# Reading substitutions in a minibinder for the 3-isopropylmalate dehydratase small subunit

Target, the 3-isopropylmalate dehydratase small subunit: MEMIRGRVWKFGDNVDTDVITPGIFVDVPMEEMKKHVLEALDPRFPKEVRAGDIIVAGKNFGCGSSRETAPDAIKALGVGAVIAESFARIFFRNAISIGLPVLPCPGISGAFREGEEAELDISGAKVTNLSSNRVLQGQPLAKDILDILSQGGTLTLLKAMAEAVPVNIHQESETRRA

Starting binder, 75 residues in three helices: SFDYEEEFEEQARKLIKGIKKVLETSTDKKDEIKALKDVLIEYEKAFGDADEEEIEDYKDKLDELEEDIDEIYKN

A model of the two together, with the target as the first chain:
């Protein structure tokens, strides 16, 4: 898997899904929802976040409702990963399911200041603070979890399987498809 | 709070094993997509905390995706 590299956006403990994706925008398209992600905690975030940037957070990131809207919106902004002291169970699983890299990493809050640059090796669970040269070991993800992430999530996997078969289907009985 | 790591590993393992089995045994693209849908639904049900409404929402997403895939095959 490629290294994930970007600027750190730092948040605290108990960042819940209603703070990540405000409920008053639940019926708007994702292109509009993106403008409001985490804006209650940092109004600069939805305006200035760039593809590959990394969220660093405290304990219980993604607590609250079980809907996939919160990890979807974070991924839609191009956020490269979320690294937190811990995740709410449901958020963690939903993030994996949609292909948003997430890594539990005890000590991560103390290792980064807002705006520092991070590099994540998700396969090795290694986080490097490129501003300070500090290196942290996160909680390694099981191989099958990494496989789901590398596929881009479960729905992306299904779409990829459908697209791998040629439109002209004269030979479906002889060859396995990838 | 991350004490459920073994549970998530098992869910992921079952998903990957189910996908591999479908790919090894399917001979028709439409049956393959249907079987993969079933594996994905079982993965979502193993979530443990998902209620009936959340499972139905997931099934609706899979149905929409399957319709998009069917449009691709019309070409």
């Amino acid at each position: 898997m490629e290294m994930i590299r970007g600027r750190v956006w730092k948040f605290g403990d108990n960042v819940d899904t209603d703070v990540i994706t405000p409920g008053i925008f639940v019926d708007v398209p994702m292109e509009e929802m993106k403008k409001h992600v985490l804006e209650a905690l940092d109004p600069r975030f939805p305006k200035e976040v760039r593809a590959g940037d990394i969220i660093v957070a405290g304990k219980n990131f993604g607590c609250g409702s079980s809907r996939e809207t919160a990890p979807d919106a974070i991924k839609a902004l191009g956020v490269g990963a979320v690294i937190a002291e811990s995740f709410a169970r449901i958020f963690f699983r939903n993030a994996i399911s949609i292909g948003l890299p997430v890594l539990p990493c005890p000590g991560i809050s103390g290792a980064f200041r807002e705006g520092e640059e991070a590099e994540l090796d998700i396969s090795g669970a290694k986080v490097t603070n490129l501003s300070s040269n500090r290196v942290l070991q996160g909680q390694p993800l099981a191989k099958d979890i990494l496989d789901i992430l590398s596929q881009g999530g479960t729905l992306t996997l299904l779409k990829a399987m459908a697209e791998a078969v040629p439109v002209n289907i004269h030979q479906e009985s002889e060859t396995r498809r990838a | 709070s991350f004490d459920y790591e073994e549970e998530f590993e098992e869910q992921a393992r079952k998903l990957i094993k189910g996908i591999k089995k479908v790919l090894e045994t399917s001979t028709d693209k439409k049956d393959e997509i249907k079987a993969l849908k079933d594996v994905l639904i079982e993965y979502e049900k193993a979530f443990g905390d998902a209620d009936e409404e959340e499972i139905e929402d997931y099934k609706d997403k899979l149905d929409e995706l399957e319709e998009d895939i069917d449009e691709i095959y019309k070409n």

The target site combines hydrophobic side chains, including Phe92, Pro104, Leu155 and Leu158, with charged ones, including Arg89, Arg93 and Asp144. All structures and binding effects here are computed, not measured.

Each step makes substitutions in the reference, the best binder so far. The first reference is the starting design, which has no reliable placement on the target.

## Step 1: Leu15Ile/Leu40Tyr

What does Leu15Ile/Leu40Tyr do to the interaction?

Result: It loosens the predicted interaction. Helix 1 gains a beta-branched side chain and helix 2 an aromatic ring, but neither design docks clearly enough for contacts to explain the loss. Both leucines stay.

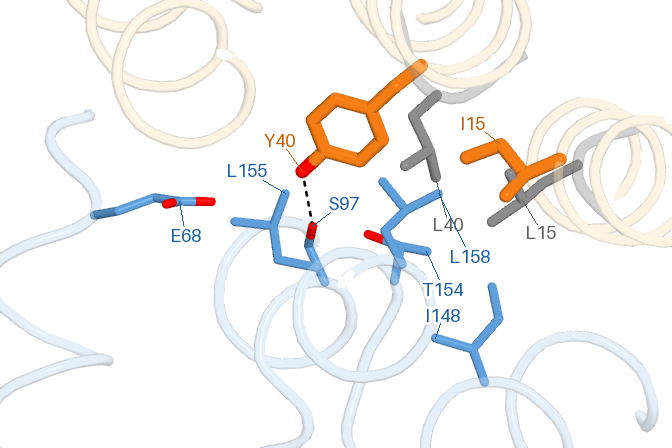
Leu15Ile/Leu40Tyr, with old side chains gray, new ones orange and target residues, including Thr154, Leu155 and Leu158, blue. These views use one predicted model apiece and draw its polar contacts as dashes; the text goes by what most predictions agree on, which may be fewer bonds.

## Step 2: Arg13Ile/Ala46Gly

If we make Arg13Ile/Ala46Gly, do we lose affinity?

Result: Yes, predicted affinity falls, and the pair is dropped. Helix 1 loses a positive charge, and flexible glycine may destabilize helix 2, though no dependable contacts show a cause.

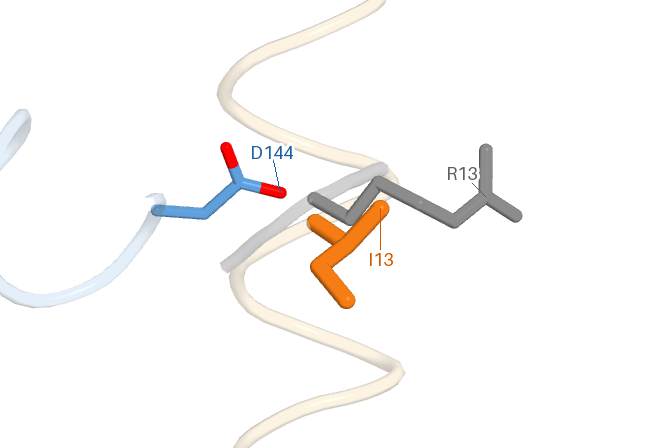
Arg13Ile with target Asp144.

## Step 3: Tyr43His/Phe47Leu

In the model, does Tyr43His/Phe47Leu tighten or loosen the complex?

Result: It loosens the modelled complex, so the reference stands. Two large aromatic side chains, in helix 2 and the following loop, shrink. Lost packing surface could matter, but the binding geometry remains uncertain.

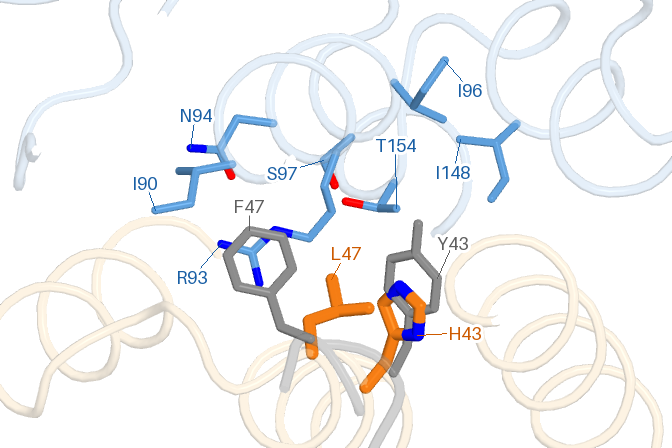
Tyr43His/Phe47Leu with target Ile90, Arg93, Ser97 and Thr154.

## Step 4: Tyr43Leu/Ile69Phe

Does the Tyr43Leu/Ile69Phe variant hold onto the target as well as before?

Result: No, it is predicted to hold less well and is set aside. Helix 2 loses a ring and its hydroxyl, while helix 3 gains bulk. There are no trustworthy contacts to compare.

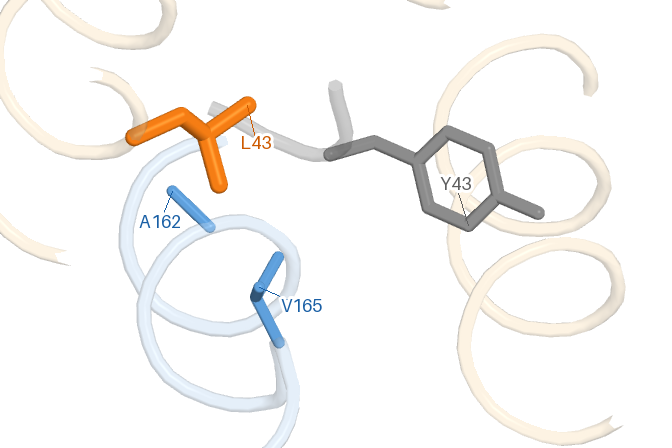
Tyr43Leu with target Ala162 and Val165, the old binder overlaid on the new pose.

## Step 5: Tyr58Ser/Ile69Lys

How does Tyr58Ser/Ile69Lys bind compared with the reference?

Result: Predicted binding is weaker, and neither substitution is kept. Both make helix 3 more polar, which might cost hydrophobic packing, although the binder's position is unresolved.

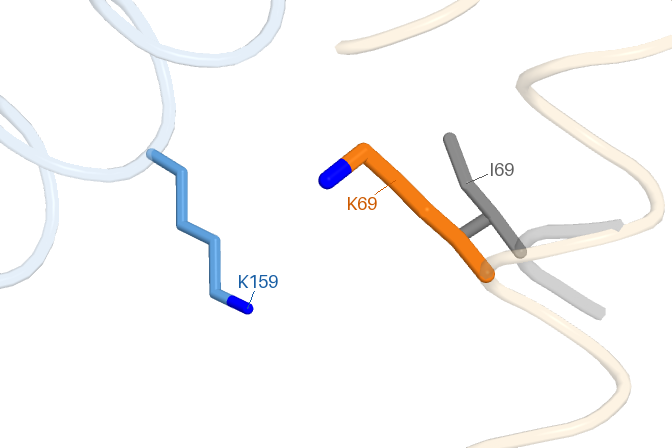
Ile69Lys with target Lys159, the old binder overlaid on the new pose.

## Step 6: Asp49Pro/Leu65Tyr

What happens to the interaction with Asp49Pro/Leu65Tyr?

Result: The computed interaction loosens, leaving the reference unchanged. A binder loop trades negative charge for rigid proline, and helix 3 gains a larger, more polar side chain. Without a settled pose, the cause stays open.

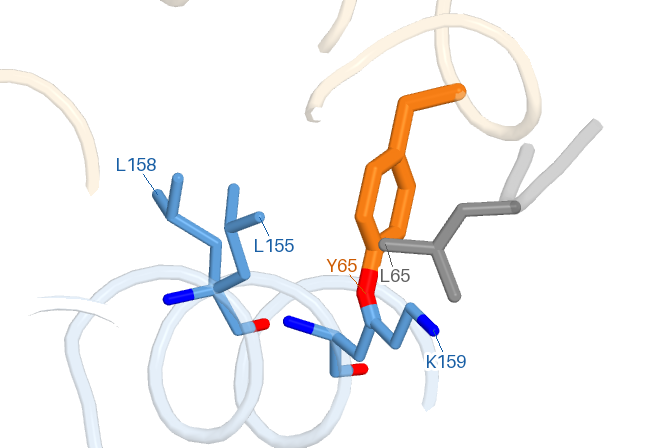
Leu65Tyr with target Leu155, Leu158 and Lys159.

## Step 7: Leu23Asp/Glu24Ser

Does making Leu23Asp/Glu24Ser cost affinity?

Result: Yes, predicted affinity drops, and we discard the pair. Aspartate and serine favor helices less than the residues they replace, so helix 1 may suffer. No firm contacts support an interface explanation.

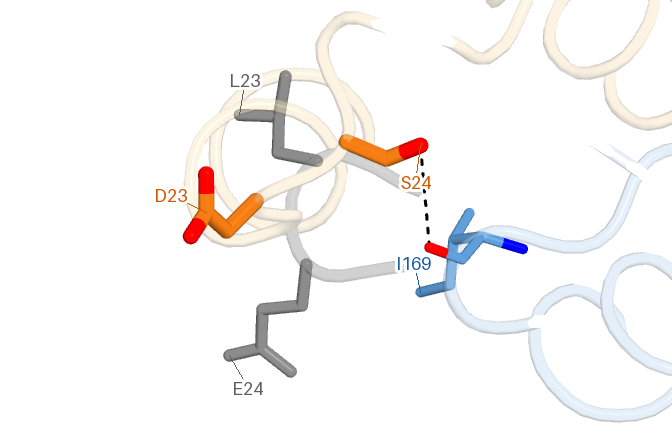
Leu23Asp/Glu24Ser with target Ile169, the old binder overlaid on the new pose.

## Step 8: Ile16Val/Tyr73Ala

Does Ile16Val/Tyr73Ala make the modelled complex tighter or looser?

Result: The modelled complex is looser, so the starting design remains the reference. Trimming side chains in helices 1 and 3 removes nonpolar surface, but the docking is too uncertain to identify lost contacts.

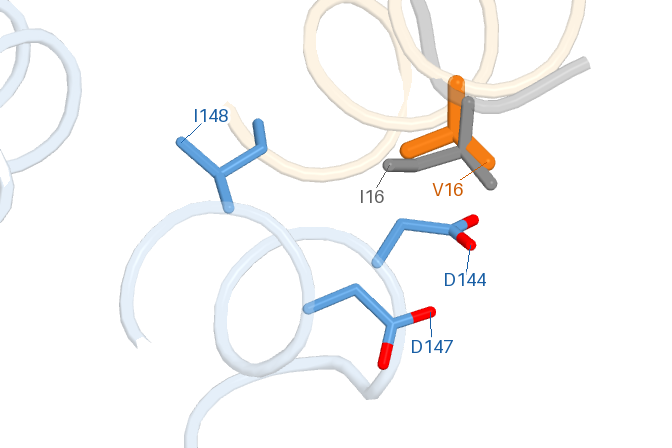
Ile16Val with target Asp144, Asp147 and Ile148.

## Step 9: Glu32Val/Ile69Leu

Does Glu32Val/Ile69Leu hold the target as well as the reference does?

Result: Yes, and it is predicted to hold far better, becoming the new reference. The binder now has a defined pose: Val32 in helix 2 rests against target Ile169, and Leu69 in helix 3 against target Leu158.

Valine plausibly suits a hydrophobic neighbor better than charged glutamate does. Leucine matches isoleucine in size but branches farther from the backbone, which may improve the fit. Because they arrive together, neither substitution can take sole credit.

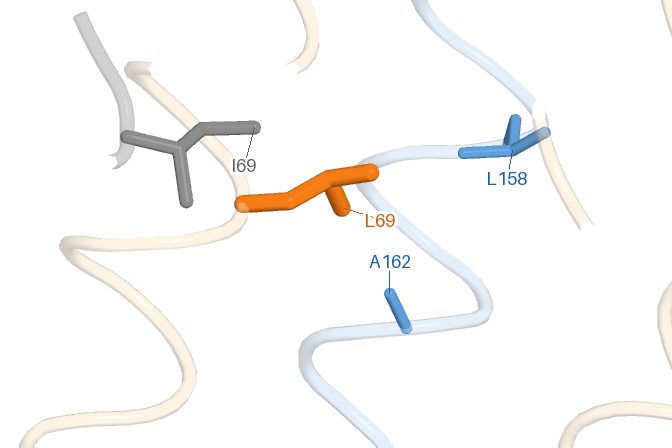
Ile69Leu with target Leu158 and Ala162, the old binder overlaid on the new pose.

## Step 10: Arg13Tyr/Lys29Phe

How does binding by Arg13Tyr/Lys29Phe compare with the reference?

Result: It is predicted to be far weaker, and the pair is rejected. In the reference, binder Arg13 forms a salt bridge with target Asp144, while binder Lys29 in helix 2 grazes target Ile169, His170 and Gln171. With aromatics replacing both charges, the binder has no clear placement. Losing the bridge may contribute.

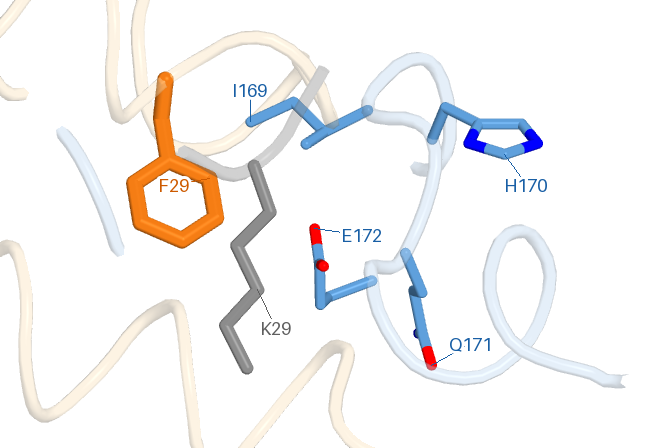
Lys29Phe with target Ile169 through Glu172, the variant overlaid on the earlier pose.

## Step 11: Arg13Val/Ile16Leu

What effect does Arg13Val/Ile16Leu have on the interaction?

Result: It weakens the predicted interaction and is not carried forward. Binder Val13 only brushes target Asp144 and cannot form arginine's salt bridge, whereas binder Leu16 keeps isoleucine's packing against target Asp144 and Leu157.

Elsewhere, binder Phe2 leaves target Phe92 and Pro104, binder Tyr4 trades target Arg89 for Pro104, and binder Ile72 gains target Lys159. The missing charge pair is therefore only one possible cause.

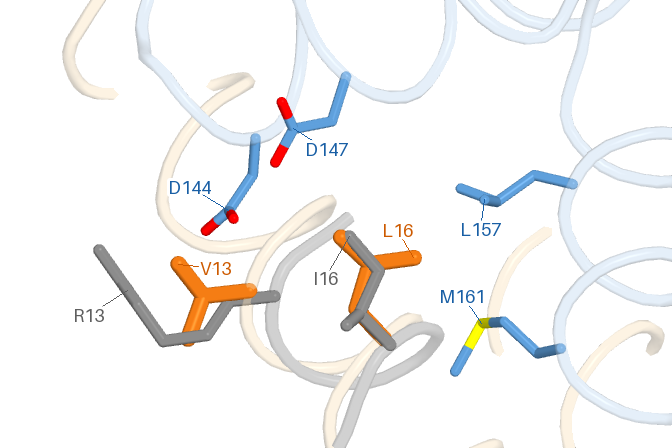
Arg13Val/Ile16Leu with target Asp144, Asp147, Leu157 and Met161.

## Step 12: Glu5Trp/Lys29Trp

If we introduce Glu5Trp/Lys29Trp, do we lose affinity?

Result: Yes, predicted affinity falls sharply, so we keep the reference. Binder Glu5 in helix 1 only skims target Pro140, and binder Lys29 is similarly peripheral, yet with two tryptophans the defined pose disappears. A light contact may not mean there is room for a large ring.

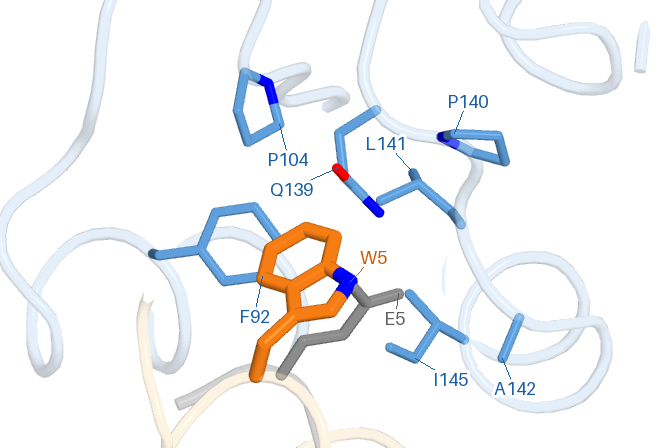
Glu5Trp with target Phe92, Pro104, Gln139 and Pro140.

## Step 13: Lys30His/Ile72Glu

In the model, is the complex tightened or loosened by Lys30His/Ile72Glu?

Result: The modelled complex loosens greatly, and the pair is dropped. In the reference, binder Lys30 makes no lasting target contact, while binder Ile72 in helix 3 lies against target Glu163. Glutamate at 72 could repel that acid, but the variant has no reliable pose, and histidine may also contribute.

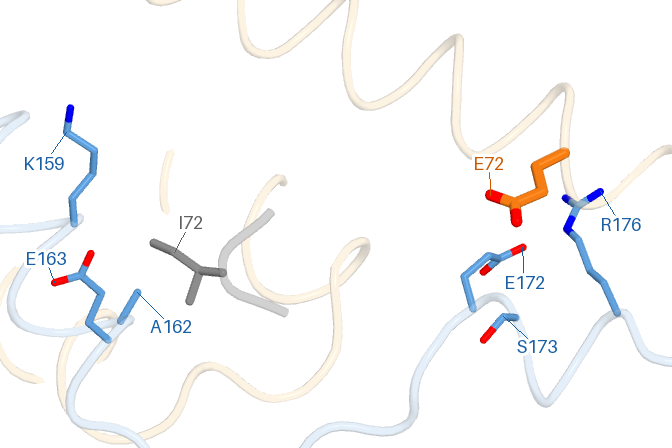
Ile72Glu with target Lys159, Ala162 and Glu163, the variant overlaid on the earlier pose.

## Step 14: Glu5Ile/Phe8Leu

Does the Glu5Ile/Phe8Leu variant keep its hold on the target?

Result: Yes, its predicted hold improves, and it becomes the reference. Where glutamate hardly reaches target Pro140, binder Ile5 nestles against target Phe92, Pro104 and Gln139. One turn along helix 1, Leu8 keeps phenylalanine's contacts with target Phe92 and Arg93, gives up Arg89, and adds Ile96 and Ile145.

Binder Glu9 gains a hydrogen bond to the backbone of target Ala142, and binder Phe2 exchanges target Phe92 for Ser86 and Pro106. Together, the two aliphatic side chains seem to seat this end of the helix better on a largely nonpolar patch.

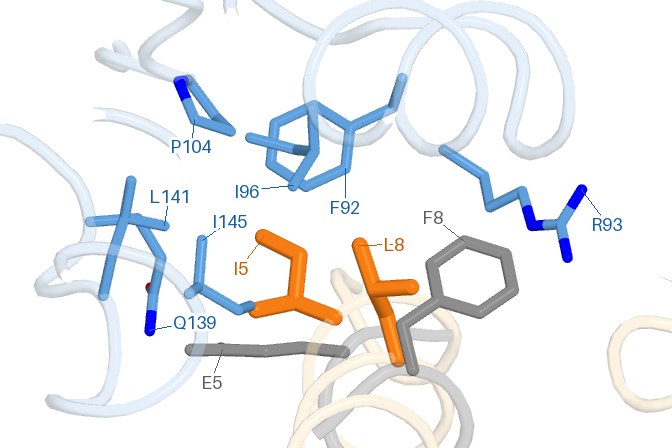
Glu5Ile/Phe8Leu with target Phe92, Ile96, Pro104 and Ile145.

## Step 15: Phe47Ala/Leu69Val

How well does Phe47Ala/Leu69Val bind relative to the reference?

Result: It is predicted to bind far more weakly and is discarded. Binder Phe47 covers target Arg89, Ile90 and Arg93 and makes a backbone hydrogen bond with Arg89; alanine retains only the Arg93 contact. Binder Val69 loses leucine's contact with target Leu158.

Hydrogen bonds from binder Glu9 and Glu44 also vanish, as does packing between binder Leu40 and target Leu155, though binder Gln11 gains a hydrogen bond to target Arg93. Both replacements appear too short, but their effects cannot be separated.

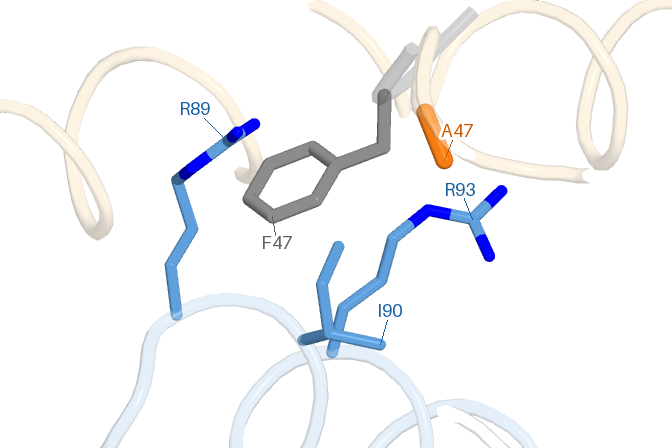
Phe47Ala with target Arg89, Ile90 and Arg93.

## Step 16: Phe2Leu/Ser26Tyr

What does Phe2Leu/Ser26Tyr do to the interaction?

Result: Nothing notable; the predicted interaction holds, and the reference stays. Binder Phe2 touches target Ser86, Pro104, Pro106 and Gln139, whereas leucine reaches only Gln139. Binder Ile5 also loses target Pro104. At loop position 26, serine grazes target Val167 and tyrosine finds no steady partner. The contacts do not explain why these losses cost so little.

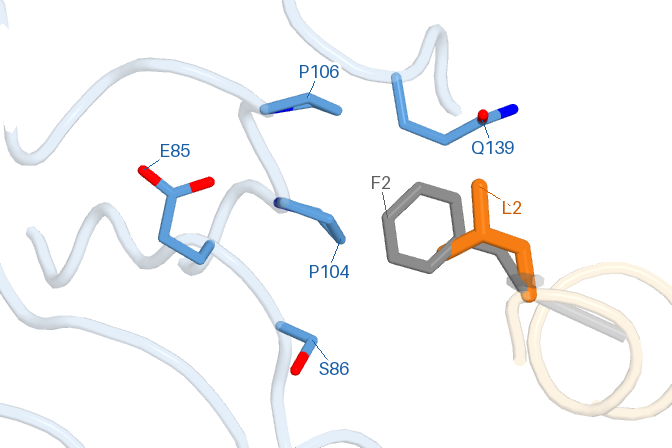
Phe2Leu with target Ser86, Pro104, Pro106 and Gln139.

## Step 17: Leu40Trp/Tyr58Ser

Do we give up affinity with Leu40Trp/Tyr58Ser?

Result: No, predicted affinity is about the same, and the reference is retained. Binder Trp40 preserves leucine's contacts with target Leu155 and Leu158, adding packing and a hydrogen bond to target Thr154. Binder Ser58 loses tyrosine's faint contact with target Thr154 and Leu155.

Binder Lys61 and Leu65 also reach target Leu155, and binder Thr27 forms a backbone hydrogen bond with target His170. Extra contacts need not bring stronger predicted binding.

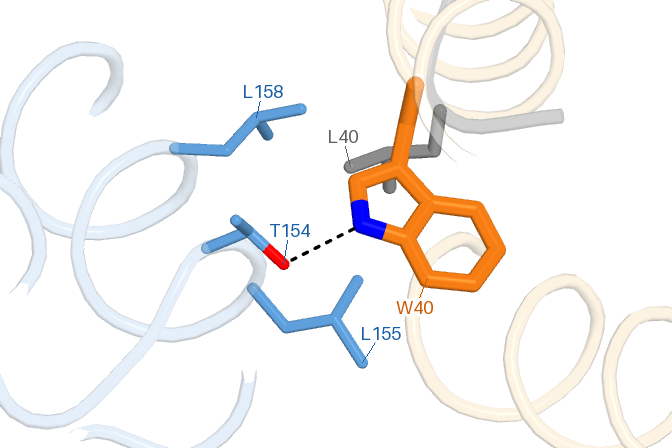
Leu40Trp with target Thr154, Leu155 and Leu158.

## What the predictions favor

The best design carries Glu5Ile/Phe8Leu/Glu32Val/Ile69Leu and is predicted to bind far better than the start.

Final sequence: SFDYIEELEEQARKLIKGIKKVLETSTDKKDVIKALKDVLIEYEKAFGDADEEEIEDYKDKLDELEEDLDEIYKN

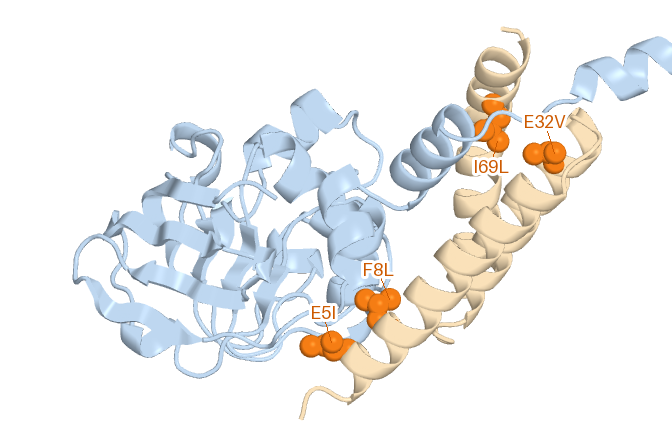
The final complex, with the target pale blue, the binder pale orange and Glu5Ile/Phe8Leu/Glu32Val/Ile69Leu as orange spheres.

The predictions favor aliphatic side chains on the target's hydrophobic patches. Binder Ile5 and Leu8 meet target Phe92, while binder Ile19, Leu36, Leu40, Leu65 and Leu69 surround target Leu158. In this final complex, binder Val32 meets target Val167, and binder Lys29 lies against target Ile169.

They also favor aromatics at binder positions 43 and 47, against target Arg93, and complementary charges. Binder Glu7 and Asp49 pair with target Arg89, binder Glu44 with target Arg93, and helix 3 acids with target Arg67 and Lys159. Arginine looks worth keeping at binder position 13: every variant replacing it fares worse, although its salt bridge is not evident in the final model.

Designs fare much worse in prediction with aromatics at binder position 29, an acid at 72, or shortened side chains at 47 and 69. Each warning comes from paired substitutions, so it applies most firmly to the combinations tried.